User: Which surface of this DUF4286 family protein from Steroidobacteraceae does the nanobody cover?

Target: MSEQKYFYIVLSNAAEGCDDEFNDWYTNQHVVDVLKVDGVIAAQRFRLAPEQRRDPPFPYRYLTIYEVMAGAARHVMDTLRRDSGSLVMPVSDTFQRDHIALVFDPITPRRVASDVRGAA

Starting nanobody: QVQLVESGGGLVQAGGSLRLSCTASGYIKYIYQRAWYRQAPGKERELVAAIQGGGFIEYADSVKGRFTISRDNTKNTVSLQMDSLKPEDTAVYYCNALRVRGGSGPPEDFWGQGTQVTVSS

Predicted structure:
């Protein structure tokens, strides 16, 4: 297979004081709804870690990364445009308007530290 | 179960203002929309304002520019600021929460008890 995965990332915030509701909905409903879209391969959710290289402010507390078949990326994006926020793929009222959702294709193979150890 | 409690209704002169509040408690997960509806005597209940995830807001045409829906997420409270009130705004105002679970389950509506707003000339 010559086709690689694309990576769809979402940086987001919960409404103030609503992290428990937001995380419950996101983890147990939203990720599942997105994984059901044909062409979505995998998903993982992350919280902003306390160890940061730079000083605040950090505008987003949560990240979701989806792996999407590159050949299905148009279909997945069109499906999400149509369905996300509708009754078919409901979005919790704790999900803030200010969020970033972007798709990236990899431009290098995945590299591991053992490939370069001693040469770096 | 979601419990909704309205407050802030009352009697006001035309041109005046009121602020309604609706506090949600109980199992308040998977809420898709919070809204205000109103029902005047002899009329059907009608949507006044709604707020959805991602910050989408809808207003009835008759209240645009005069009413503002907002959410205080730290207190699980949705408010309706009603300015430039008219006698036609007289109604019982109900807060509503709509729960939507993914899959085949039907949407669930939850309603408060209602609060009377009376606008006199």
């Amino acid at each position: 297979m010559s086709e690689q995965k694309y990576f769809y990332i979402v940086l987001s915030n919960a409404a103030e004081g609503c992290d428990d509701e937001f995380n419950d909905w996101y983890t147990n409903q939203h990720v599942v709804d997105v994984l059901k879209v044909d062409g979505v391969i995998a998903a993982q959710r992350f919280r902003l870690a306390p160890e940061q290289r730079r000083d605040p402010p950090f505008p987003y507390r949560y990240l979701t990364i989806y792996e999407v078949m590159a050949g299905a990326a148009r279909h997945v994006m069109d499906t999400l445009r149509r369905d996300s926020g509708s009754l078919v793929m409901p979005v919790s009222d704790t999900f803030q308007r200010d969020h970033i959702a972007l798709v990236f294709d990899p431009i290098t193979p995945r590299r591991v530290a053992s490939d370069v150890r001693g040469a770096a | 179960q979601v419990q909704l409690v309205e407050s802030g209704g009352g009697l006001v002169q035309a041109g005046g203002s009121l602020r309604l509040s609706c506090t949600a408690s109980g199992y308040i997960k998977y809420i898709y929309q919070r809204a205000w509806y109103r029902q005047a005597p002899g009329k059907e209940r009608e949507l006044v304002a709604a707020i959805q995830g991602g910050g989408f807001i809808e207003y009835a045409d008759s209240v645009k520019g005069r009413f503002t829906i907002s959410r205080d997420n730290t207190k699980n409270t949705v408010s309706l600021q009603m300015d430039s009130l008219k006698p036609e705004d007289t109604a019982v105002y109900y807060c509503n929460a709509l729960r939507v679970r993914g899959g085949s389950g039907p949407p669930e509506d939850f309603w408060g008890q209602g609060t009377q707003v009376t606008v006199s000339s």

Model: It covers a helical patch including target D24, W25 and Q29, and loops running from G85 to R97. Numbering is sequential along each chain, without an antibody scheme. All structures and binding outcomes here are computed predictions, not measurements. Each trial mutates the nanobody's parent sequence, the best so far.

User: Trial 1 makes Y30L, G53F and G54D. In CDR1, Y30 hydrogen-bonds to target D24 and rests against W25 and Q29. In CDR2, G53 grazes the target loop around D93, and G54 forms a backbone hydrogen bond with target F95. What happens?

Model: This is predicted to destabilize the complex greatly, leaving no reliable pose. Leucine lacks tyrosine's hydroxyl, and side chains replacing the glycines may crowd the loop.

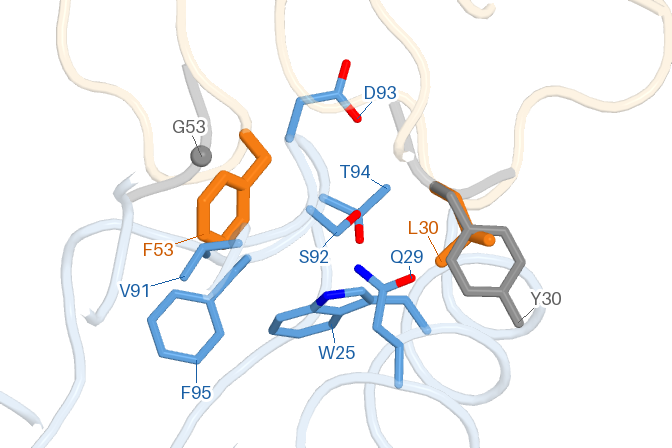
G53F and Y30L near target W25, Q29 and V91 to F95, with old side chains gray, new ones orange and the target blue. The close-ups each come from a single predicted structure, whose polar contacts are dashed; only those that persist from model to model count as bonds in the text.

User: Trial 2 pairs R34G with G102V. R34 brushes target D93, and the backbone of G102, in CDR3, hydrogen-bonds to target Q29.

Model: The variant is far less likely to bind, by the model, and its placement is uncertain. Branched valine may restrict CDR3, or R34's charge may matter near the aspartate.

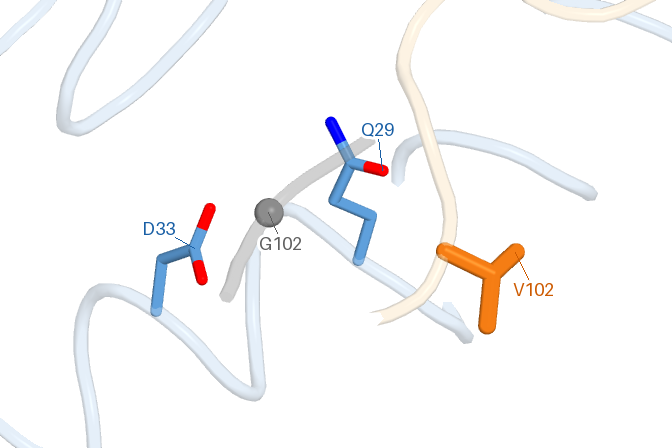
G102V beside target Q29 and D33.

User: What about G53S and G55S in trial 3? G53 skims the target loop, while G55's backbone hydrogen-bonds to target R97.

Model: They give a much poorer predicted binder, with no dependable pose. Serine is small, but this turn may need backbone angles that only glycine adopts easily.

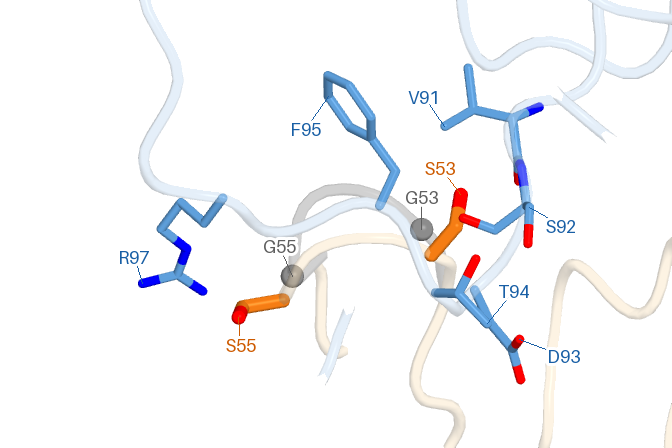
G53S and G55S along target V91 to F95 and R97.

User: Trial 4 combines Y30N, Y32N and G102L. Y30 and G102 meet the target helix; Y32 hydrogen-bonds to target G85's backbone and lies against G85, S86, L87 and P90.

Model: Binding becomes far less likely, by the model, which cannot place the nanobody confidently. Asparagine can hydrogen-bond, but probably cannot replace the rings' flat packing surfaces.

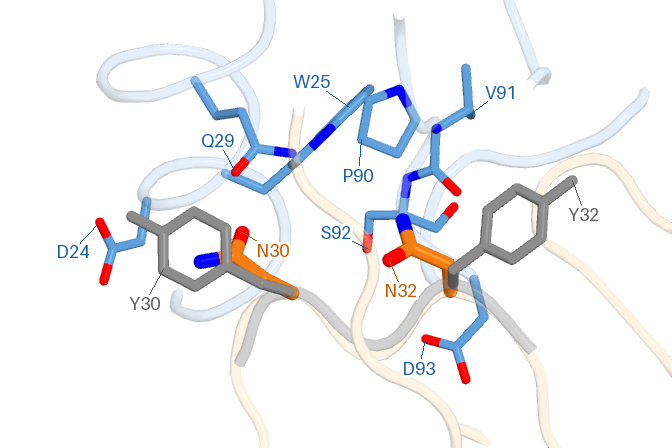
Y32N and Y30N with target D24, W25, Q29 and P90.

User: Trial 5 brings K29F, R34Y and G54A. K29 forms a salt bridge with target D24, R34 grazes target D93, and G54 pairs with target F95.

Model: Together they are predicted to destabilize the complex severely, and no trustworthy pose emerges. Phenylalanine offers the aspartate no polar partner, and alanine may distort the CDR2 turn.

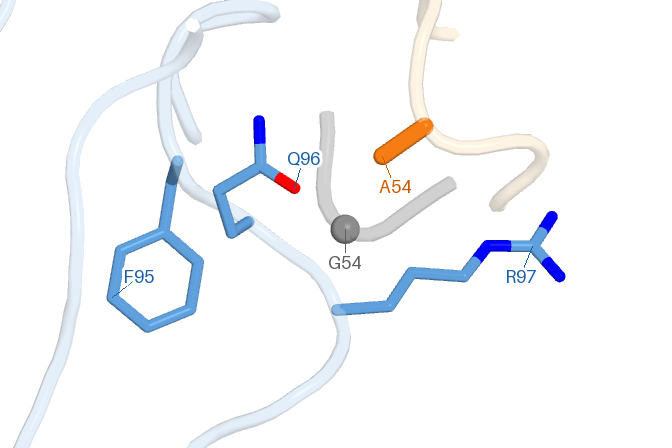
G54A beside target F95, Q96 and R97.

User: Trial 6 has I28E, Y30R and I31V. I28 brushes target E21, Y30 sits on the helix, and I31 contacts target D93 through packing and a backbone hydrogen bond.

Model: This is a far poorer predicted binder, without a clear pose. Glutamate may repel target E21, and arginine may fit the helix less well than tyrosine despite its complementary charge.

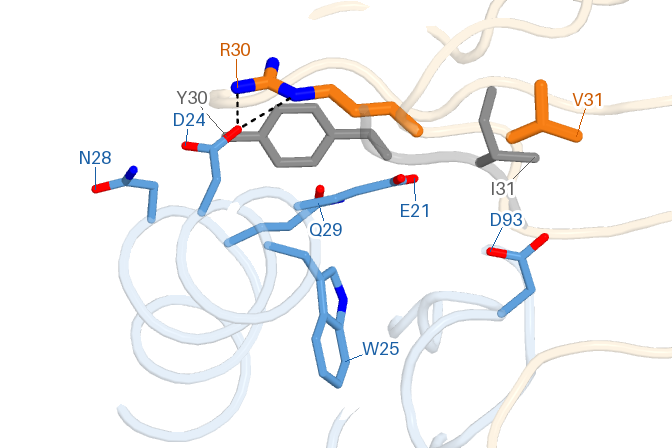
Y30R and I31V with target D24, W25, Q29 and D93.

User: And Y30E with R34Y, in trial 7? Y30 bonds to target D24, while R34 only skims target D93.

Model: By the model, the pair makes binding much less likely and leaves the pose unresolved. Adding an acid and removing a base plausibly suits this acidic surface poorly.

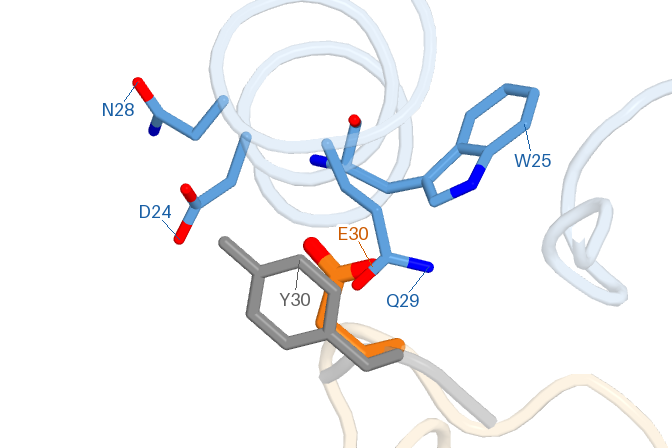
Y30E near target D24, W25, N28 and Q29.

User: Trial 8 makes I28L and V100T. I28 lightly touches target E21; V100, in CDR3, nestles against target L87 and P90, its backbone bonding to target Q29.

Model: A large destabilization is predicted, with no reliable placement. Threonine keeps valine's shape, but may put a hydroxyl against nonpolar neighbors.

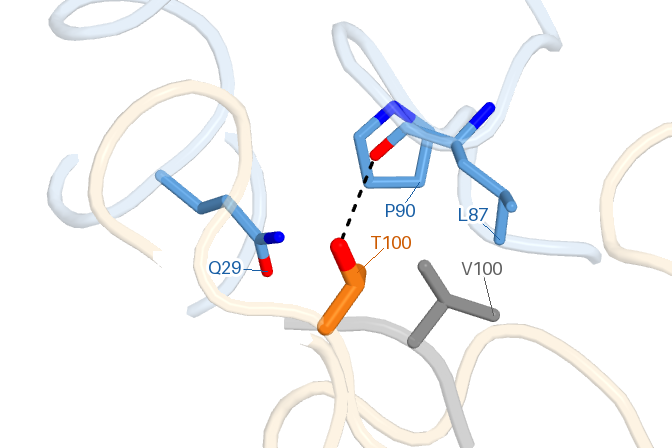
V100T with target Q29, L87 and P90.

User: Trial 9 introduces I31H, Q52Y and R101Y. I31 lies on target D93, which Q52 grazes, and R101 brushes target Q29.

Model: The result is a much poorer predicted binder whose pose is uncertain. The added rings may crowd the interface, though no mutation can be singled out.

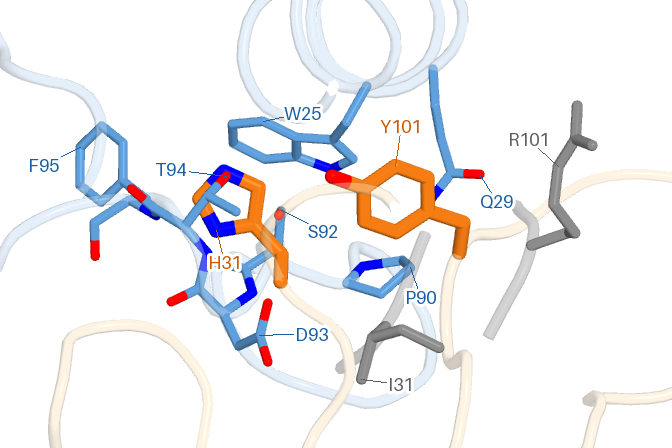
I31H and R101Y near target W25, Q29 and D93.

User: Trial 10 tries Y30H and Y32R. Y30 rests on target W25 and Q29, and Y32 on target G85 to L87 and P90.

Model: The model finds binding far less likely and offers no firm pose. Histidine may not reach target D24 as tyrosine does, and flexible arginine may pack poorly on the loop.

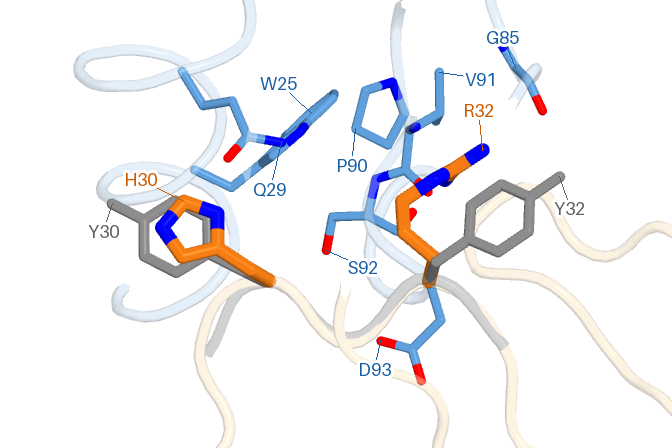
Y32R and Y30H with target W25, Q29, G85 and P90.

User: Trial 11 combines Y27H, I28L and Y32H. Y27 has no steady target contact, I28 grazes target E21, and Y32 bonds to target G85's backbone.

Model: This is a better predicted binder and becomes the parent sequence. H32 hydrogen-bonds to the backbones of target G85 and V91, packing on G85 and P90 but no longer S86 or L87. Y30 now also packs on target D24, while H27 and L28 stay peripheral. The compact polar ring may suit this loop, though its effect is not isolated. Since I28L is tolerated here, V100T looks the likelier cause in trial 8.

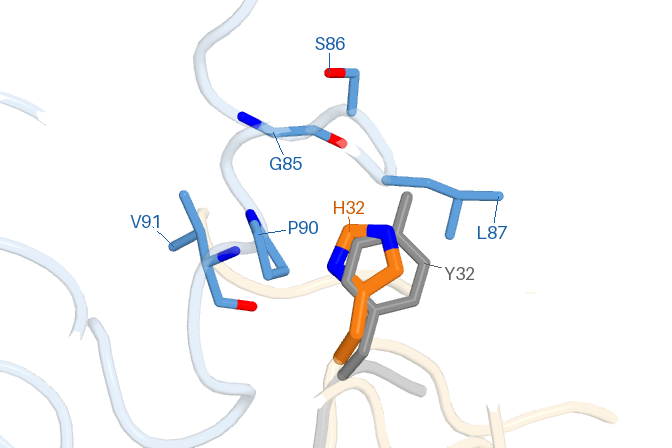
Y32H with target G85, S86, L87, P90 and V91.

User: Trial 12 adds G55K, V100M and G102R. G55 starts out bonded to target R97. In this parent, V100 touches target P90 and Q29, and G102 only brushes Q29.

Model: These are predicted to destabilize the complex sharply, and the pose becomes unreliable. Lysine may repel target R97, and the longer CDR3 side chains may not fit.

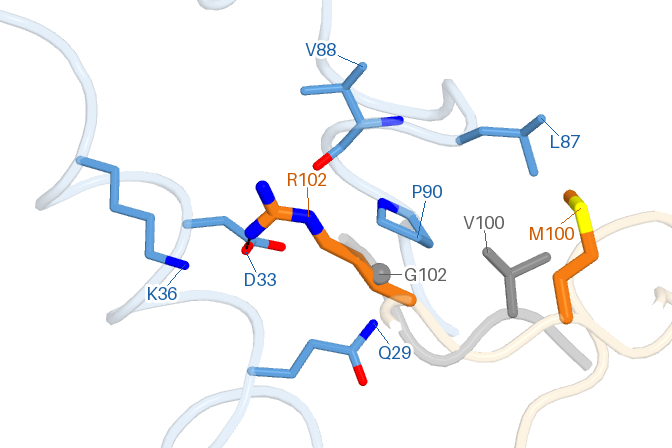
G102R and V100M near target Q29, D33, L87 and P90.

User: Trial 13 makes L28V, Y30M and G54S. L28 skims target E21, Y30 lies on target D24, W25 and Q29, and G54 pairs with target F95.

Model: Binding is much less likely, by the model, with no settled pose. Methionine cannot reproduce tyrosine's hydrogen bond, and serine may strain the turn.

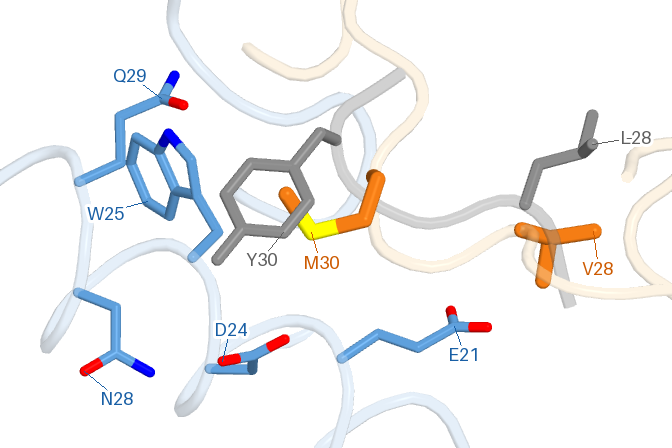
Y30M and L28V near target E21, D24, W25 and Q29.

User: How do I31Q and G53R fare in trial 14? I31 sits against target D93, and G53 grazes the same loop.

Model: They yield a far poorer predicted binder that cannot be placed reliably. Arginine could pair with an aspartate, but there may be no room for it.

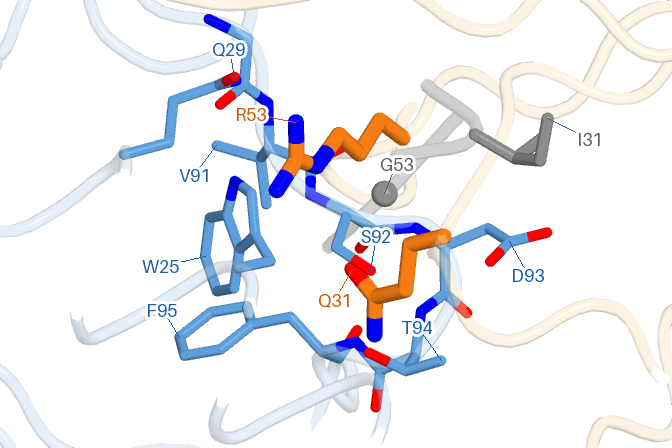
G53R and I31Q with target P90 to F95.

User: Trial 15 pairs H27N with G53L. H27 makes no lasting target contact, and G53 skims target V91, S92, D93 and F95.

Model: The complex is predicted to be greatly destabilized, without a credible pose. Leucine's bulk near the loop is the likelier cause, although H27 could help shape CDR1.

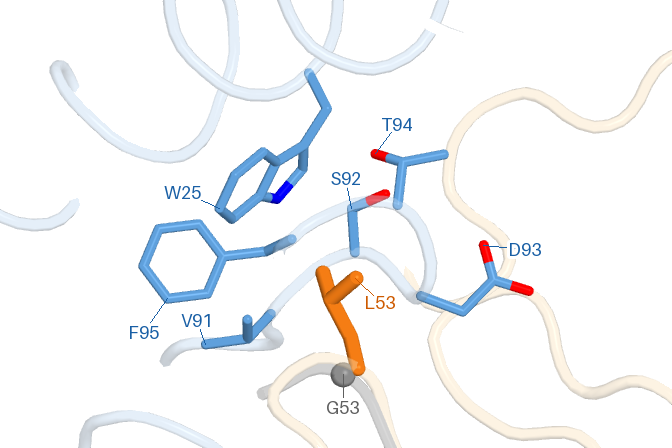
G53L beside target W25 and V91 to F95.

User: Trial 16 joins I31Y to G53L. Both original residues lie by target D93, I31 more closely.

Model: By the model, this is far less likely to bind, and its pose is undetermined. Both enlargements may obstruct the backbone pairing with the target loop.

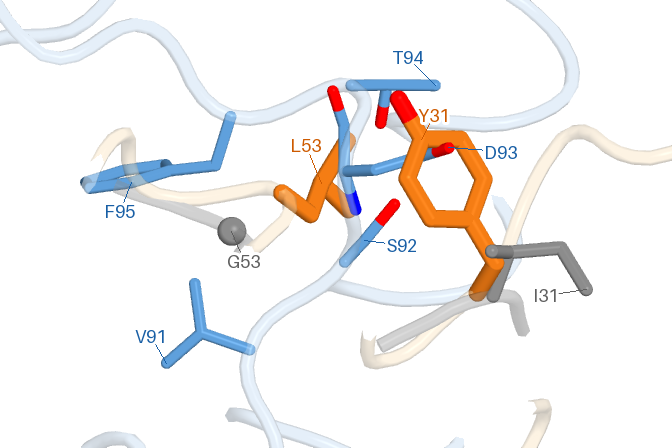
G53L and I31Y along target V91 to F95.

User: Trial 17 makes K29H and Q52R. In this parent, K29 packs on target E21 and salt-bridges to D24, while Q52 grazes target G85.

Model: The pair is predicted to stabilize the complex greatly and is carried forward. H29 packs on target E21 and D24, with a hydrogen bond to D24 replacing the salt bridge. R52 still only brushes target G85, and V100 regains target L87. Histidine may combine packing and polarity well here, but arginine's charge could also help near an acidic surface.

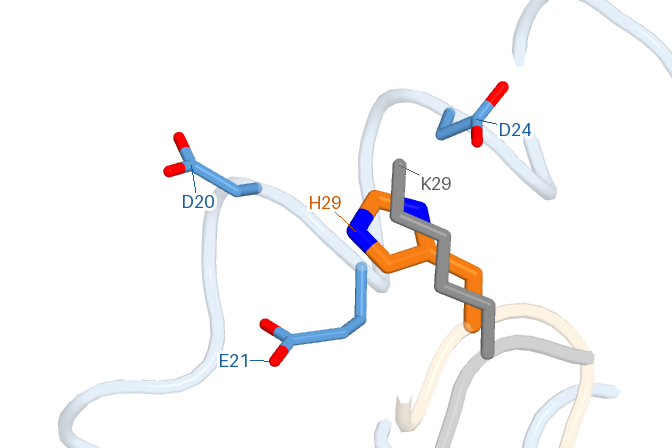
K29H with target D20, E21 and D24.

User: Which design is best overall, and what does this target want?

Model: The trial 17 design carries Y27H, I28L, K29H, Y32H and Q52R. It is a far better predicted binder than the start, with a confidently modelled interface.

Final nanobody: QVQLVESGGGLVQAGGSLRLSCTASGHLHYIHQRAWYRQAPGKERELVAAIRGGGFIEYADSVKGRFTISRDNTKNTVSLQMDSLKPEDTAVYYCNALRVRGGSGPPEDFWGQGTQVTVSS

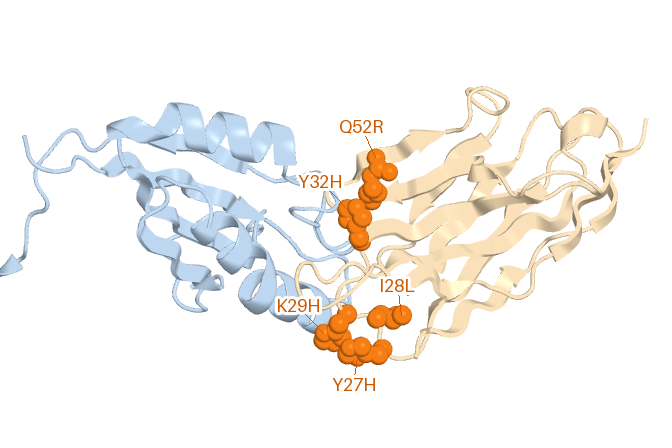
The final complex, with the target pale blue, the nanobody pale orange and mutated side chains as orange spheres.

The predictions favor rings that both pack and hydrogen-bond in CDR1: H29 and Y30 at target D24, and H32 against the backbone of target G85 and V91. They also favor keeping I31 and framework R71 on target D93, the latter forming a salt bridge, with G54 pairing with target F95 and nonpolar V100 on target L87 and P90.

They disfavor replacing binder Y30, I31 or V100, adding side chains at the binder's glycines 53 to 55 and 102, and bringing acids near the target's own. Every trial combines mutations, so these single-position preferences remain inferences.